Q: What surface does this minibinder cover on its target, a YdhG-like domain-containing protein from Brochothrix?

Target: MLIMQTEKPKDVAEYISNQAEVARPLLEAIRALIQEAVPEAEETISWNAPFYKHHGMLAGFAAYKQHIRFGVVGSEIDSVIREKLTERGYNVLERGLQIKFDQEIPMVELTQILQTKAQDNEKKQKNKK

Starting binder: MSERKRRFLEAVERFLGVPADDLYEIDDPDALYERLLERVKDRSPETIRRIAVAFRFMIFGDADEAIAELEQ

Here is the predicted structure of the unmutated complex.
Amino acid sequence: MLIMQTEKPKDVAEYISNQAEVARPLLEAIRALIQEAVPEAEETISWNAPFYKHHGMLAGFAAYKQHIRFGVVGSEIDSVIREKLTERGYNVLERGLQIKFDQEIPMVELTQILQTKAQDNEKKQKNKK
Amino acid sequence: MSERKRRFLEAVERFLGVPADDLYEIDDPDALYERLLERVKDRSPETIRRIAVAFRFMIFGDADEAIAELEQ
């Protein structure tokens, strides 16, 4: 097993390059999906993993030994989307999902989750005053 | 303060063997993480890594996962 690097990666590209080869294509696909869904999102490394901000905290992802985790911050996944993902065989968590290395990325559902969160962030920021 | 944050910090106290006192008062996740890393800067790289992983579970996942990371 590849020994995980303990140092904070400089950027998302470095993070992905340090992960197991089997995970890298999925990590690149999730990165591209986020950039396409929310083009103005700020890409960074927070808490030693890829993290995105858009008028506040948006989303993040990370690789683990047997899966990739994608999550949104501070919001629950809509019940209709949760049902669709569950029926397709994804393990859906309170604020995200696990994607096994042999699963496809649920592009439509993740795009909907990201765009909803981005819009909510924009609305909350404008309504603070 | 959220229940998941409280449960996380209680697990951090057990893991590090010291009180988390002022960490309970920090609402901003970025500020909480920065203060937590400062608290553990002299600990082993493995301890720092486990704190980072557990913190991500607290934010994106389930509090039980965060606690399990610190208790293994």

A: It covers a patch of strands and loops, including the target's aromatic W47, F51 and Y64 and charged K53, R69, E94 and R95. All structures and binding effects here are computed, not observed.

Q: The starting binder is our first working design. Its D30 pairs with target K53, R56 hydrogen-bonds to target W47's backbone, and E65 pairs with target R69. Is it correct that D30E, R56I and E65Q together outperform it?

A: Incorrect; the variant is predicted to underperform, with no reliable pose. Isoleucine cannot make arginine's hydrogen bond, but no single replacement can be blamed.

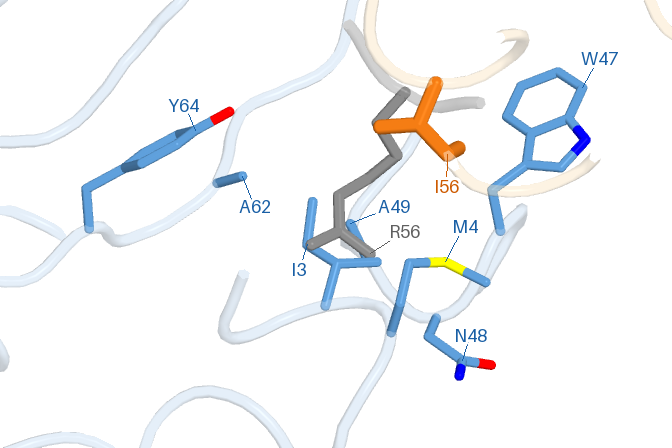
R56I near target W47 and A49, with the old side chain gray, the new one orange and target residues blue. Here and below, any dashes link polar atoms that lie close in one sampled model; a bond that most other predictions lack is treated as absent in the text.

Q: R4 lies against target R95, A52 grazes target W47 and N48, and E65 pairs with target R69. True or false: R4Y, A52F and E65T would outperform the working design.

A: False; predicted binding falls, and the placement is again uncertain. Both variants so far remove E65's charge, a possible but unproven cause.

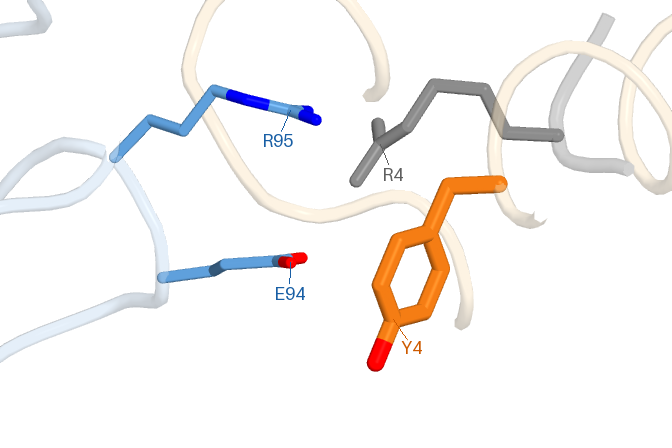
R4Y near target E94 and R95.

Q: D30 pairs with target K53, while I48 has no steady contact. Is D30E with I48H worth pursuing?

A: Yes, it is predicted to bind better and becomes the working design. E30 keeps the salt bridge and reaches target S46 and W47, while H48 makes no steady contact. Glutamate's extra length may help, though neither replacement appears alone.

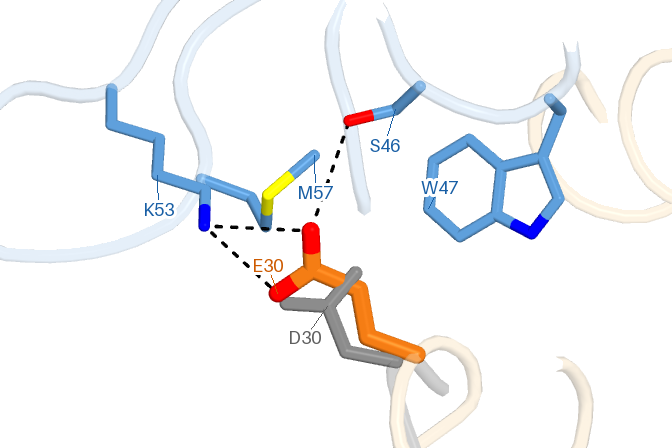
D30E with target S46, W47 and K53.

Q: F57 rests on target Y64, I59 on target W47, F51 and V73, and F60 on target F51, G60, R69 and G71. Do F57E, I59V and F60M make the binder stick better?

A: Yes, predicted binding improves, and all three carry forward. E57 hydrogen-bonds to target Y64 and pairs with target R69, V59 gains a backbone hydrogen bond to target R95, and M60 adds target F61. An acid plausibly suits that arginine, and flexible methionine the surface over the glycines, but the credit is shared.

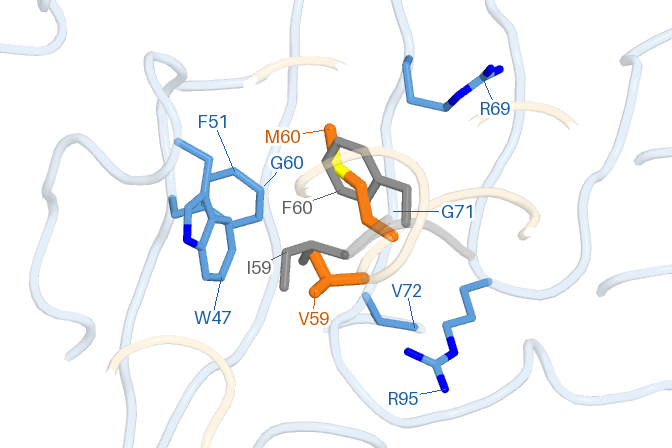
F60M and I59V with target W47, F51, G60, G71 and R95.

Q: A52 touches target N48, E57 holds target Y64 and R69, and D62 touches target E94. Would A52L, E57N and D62S bind less well?

A: Yes, less well in the prediction. L52 adds target W47 and S62 withdraws from E94, while N57 keeps only a hydrogen bond to R69. Losing the salt bridge and the Y64 bond is a likely cost.

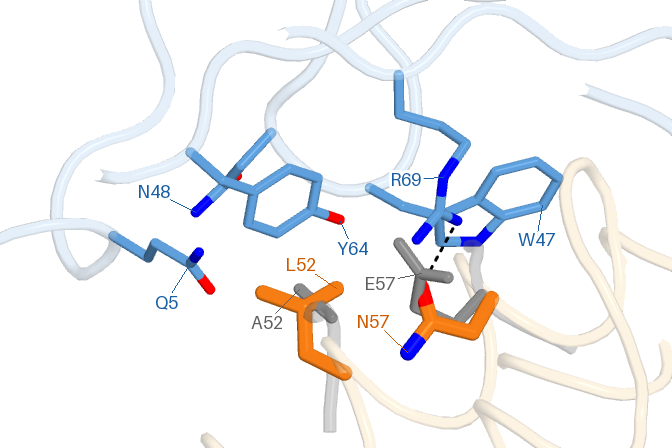
E57N and A52L with target W47, N48, Y64 and R69.

Q: E30 and E65 pair with target K53 and R69, and M60 sits against target F51 and its neighbours. Is it correct that E30Q, M60Q and E65L outperform the working design?

A: Incorrect; predicted performance is on par, so nothing is adopted. Both salt bridges go, but Q30 hydrogen-bonds to target W47, Q60 to target R69, and L65 touches target L93. These may compensate.

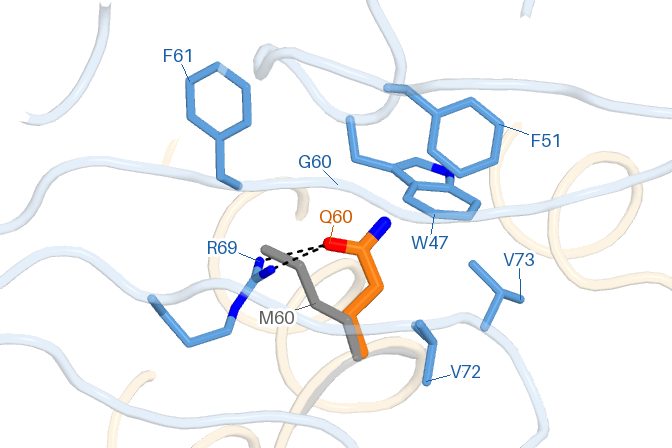
M60Q with target W47, F51, G60 and R69.

Q: R49 only brushes target Q5. True or false: R49G would outperform the working design.

A: False; the two are predicted to tie, and R49 stays. Glycine makes no steady contact, suggesting the arginine contributes little.

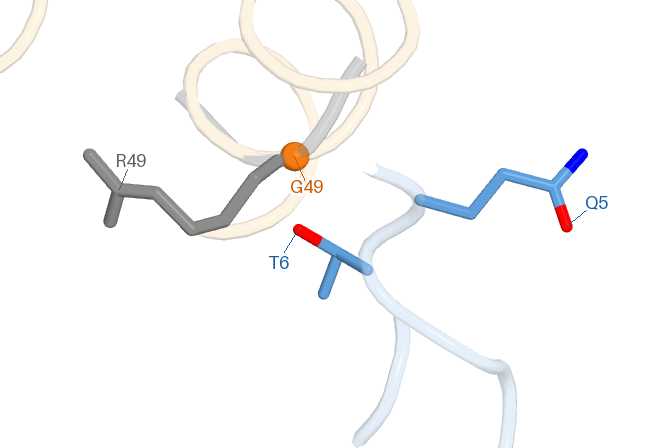
R49G near target Q5 and T6.

Q: Besides R49 near target Q5 and A52 on target N48, V59 contacts target W47, V73 and R95. Is R49L, A52W and V59Y worth pursuing?

A: No, it is expected to bind worse. L49 grazes target M4 and W52 adds W47. Y59 loses V73 and trades the backbone bond to R95 for one to target G74, while the binder's R56 loses target F51 and Y64. The two large rings may displace the helix.

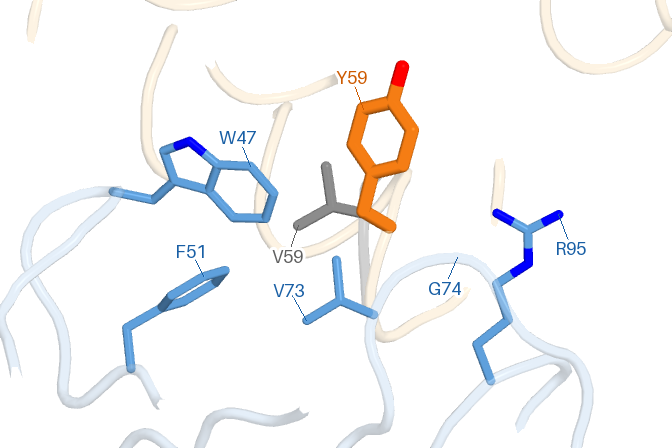
V59Y with target W47, V73, G74 and R95.

Q: G61 lightly touches target L93, E94 and R95. Does G61D make the binder stick better?

A: No, it weakens predicted binding. D61 hydrogen-bonds to the backbone of E94 and R95 but brings its charge near E94's. The binder's R4 loses both residues, and V59 loses its bond to R95. Repulsion or crowding probably outweighs the new bonds.

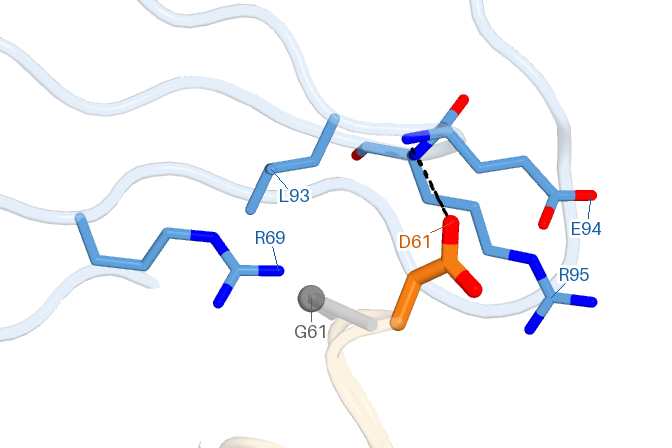
G61D with target L93, E94 and R95.

Q: R49 and M58 skim target Q5 and R95, and A52 touches target N48. Would R49Q, A52L and M58Y bind less well?

A: No, the variant is predicted to bind better and becomes the working design. L52 covers target W47 as well as N48, and the binder's E30 regains W47, while Q49 and Y58 remain peripheral. More packing around the tryptophan is a plausible reason, though L52 is not isolated.

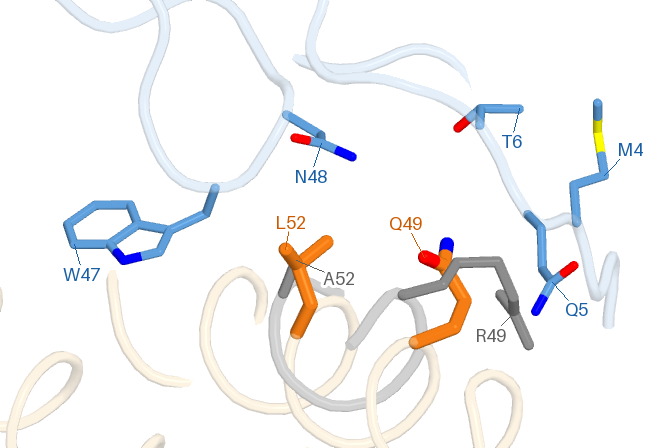
A52L and R49Q with target M4, Q5, W47 and N48.

Q: P19 has no steady contact, F55 leans on target W47, and D62 touches target L93 and E94, bonding to E94's backbone. Is it correct that P19G, F55Y and D62S outperform the working design?

A: Incorrect; the variant underperforms in the prediction. Y55 keeps W47, G19 stays clear, and S62 largely lets go. Glycine could loosen the binder's loop, but the cause is unresolved.

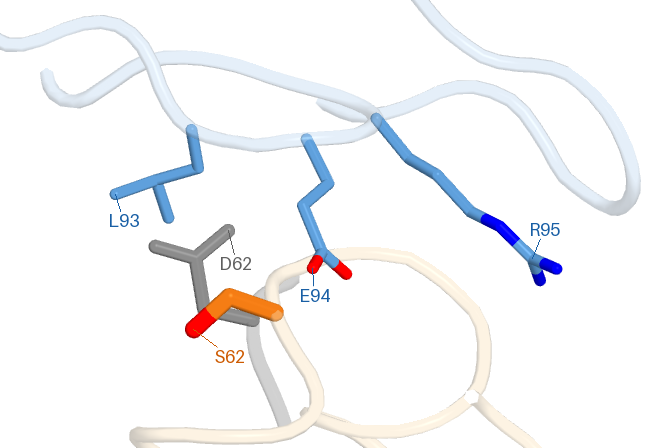
D62S near target L93, E94 and R95.

Q: A20 has no steady contact, and F55 leans on target W47. True or false: A20V with F55Y would outperform the working design.

A: False; it is expected to underperform. V20 stays clear and Y55 keeps W47, while the binder's M60 loses target R69. Tyrosine's hydroxyl may fit poorly, although the contacts explain little.

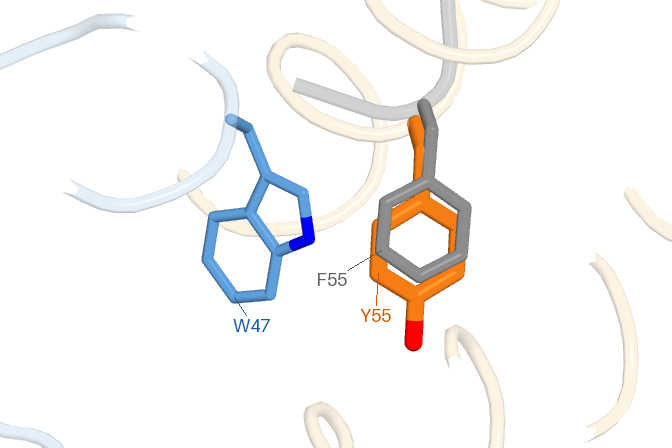
F55Y beside target W47.

Q: Y33 rests on target W47, D62 on target L93 and E94, and A63's backbone bonds to E94. Is Y33F, D62S and A63V worth pursuing?

A: No, predicted binding is worse. F33 and V63 retain those contacts, while S62 draws back. The contacts do not reveal which replacement is responsible.

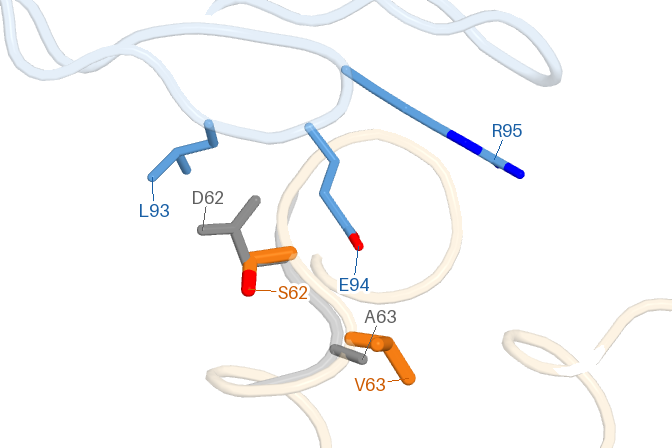
D62S and A63V near target L93, E94 and R95.

Q: Y33 touches target W47, P45 has no steady contact, and E57 holds target Y64 and R69. Do Y33I, P45Y and E57Y make the binder stick better?

A: No, predicted binding is far worse, and no dependable pose emerges. Losing both a ring beside W47 and the acid beside R69 could explain it.

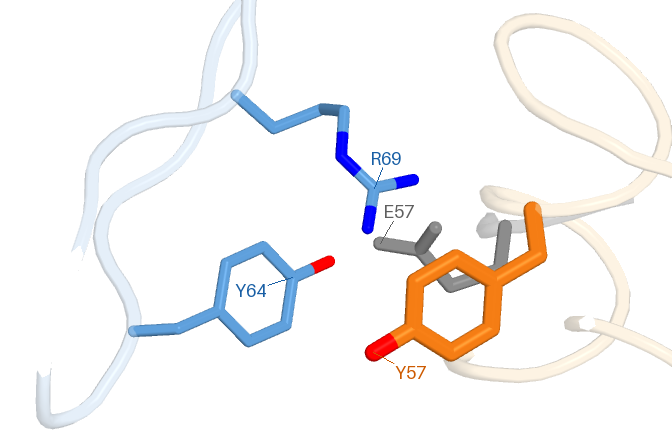
E57Y near target Y64 and R69.

Q: E57 holds target Y64 and R69, M60 sits against target F51 and nearby strands, and E65 grazes target R69 and L93. Would E57L, M60F and E65D bind less well?

A: Yes, far less well, as modelled. L57 merely touches R69, F60 loses it, and the binder's R56 loses target A49, F51 and Y64. D65 pairs with R69, yet apparently cannot make up for these losses.

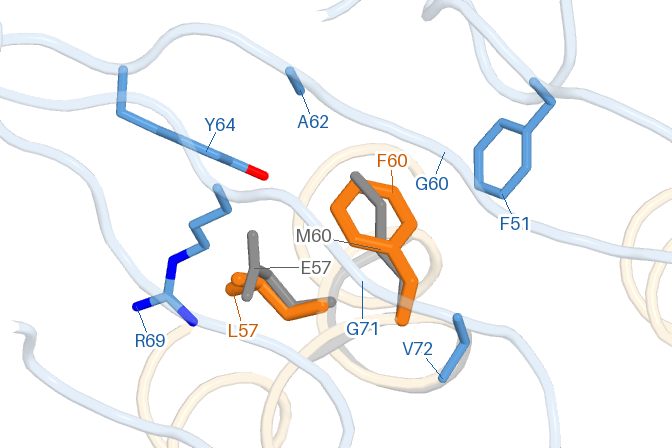
M60F and E57L with target F51, G60, Y64 and R69.

Q: Y33 and F55 both contact target W47, while E69 has no steady contact. Is it correct that Y33Q, F55Y and E69L outperform the working design?

A: Incorrect; predicted binding drops sharply. L69 stays clear, and Q33 and Y55 still touch W47, but the binder's P29 and E30 lose it. The cluster around that tryptophan seems to loosen.

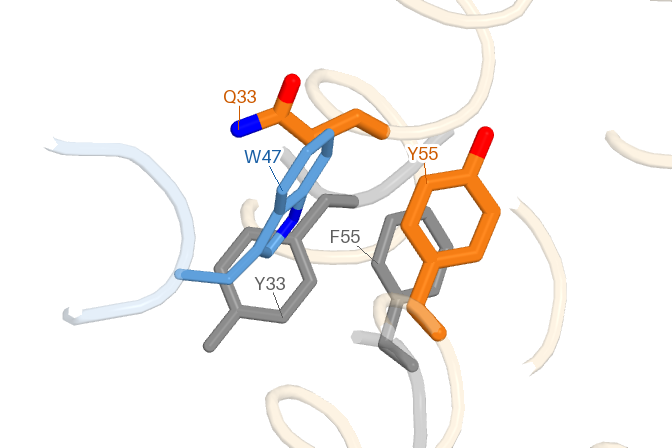
Y33Q and F55Y beside target W47.

Q: Neither R43 nor I67 steadily contacts the target. True or false: R43Q with I67V would outperform the working design.

A: False; it is predicted to underperform. Neither new residue makes steady contact, yet the binder's R56 loses its bond to target Y64 and M60 loses target R69. Any effect is presumably indirect, through the binder's fold.

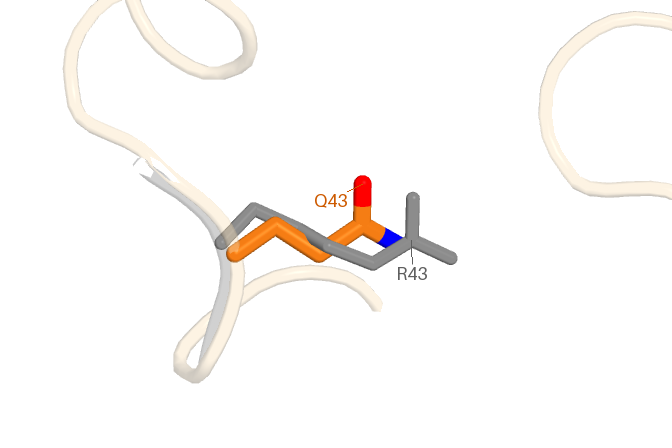
R43Q, with no target residue close enough to draw.

Q: D62 touches target L93 and E94 and bonds to E94's backbone, with the two acids close together. Is D62S alone worth pursuing?

A: Yes, it is predicted to bind better and is kept. S62 scarcely touches either residue, so relief from charge repulsion probably outweighs the lost bond. The earlier setbacks containing D62S may therefore stem from the accompanying replacements.

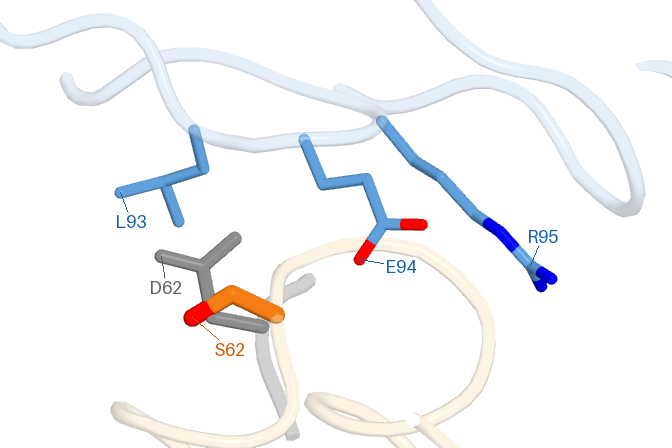
D62S beside target L93, E94 and R95.

Q: Which design is best overall?

A: That last variant, predicted to bind far better than the start, with a confidently modelled interface. It carries D30E, I48H, R49Q, A52L, F57E, M58Y, I59V, F60M and D62S.

Final binder: MSERKRRFLEAVERFLGVPADDLYEIDDPEALYERLLERVKDRSPETHQRILVAFREYVMGSADEAIAELEQ

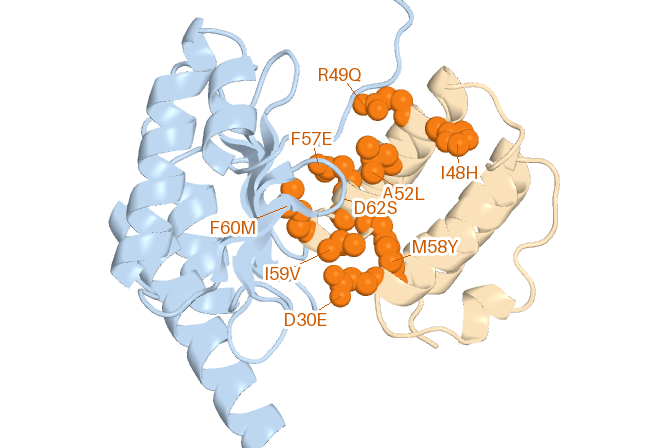
The final complex, with the target pale blue, the binder pale orange and side chains that differ from the start as orange spheres.

Q: What does this target want from a binder?

A: The predictions favor enclosing target W47 with the binder's P29, E30, Y33, L52, F55 and V59, with R56 bonding to its backbone and reaching target Y64. They favor an acid at binder position 57 for target Y64 and R69, and a flexible side chain such as methionine at 60 over target F51, G60 and G71. The binder's E30 and E65 pair with target K53 and R69, though these bridges appear replaceable. Beside target E94 and R95, the predictions favor keeping the binder's R4 and small, uncharged residues at 61 and 62.

Acids at 61 or 62 are the clearest thing to avoid, since single replacements support that. Variants that replace Y33, F55 or E57, or put large rings at 52 or 59, also fare worse in the predictions, but always with other replacements present.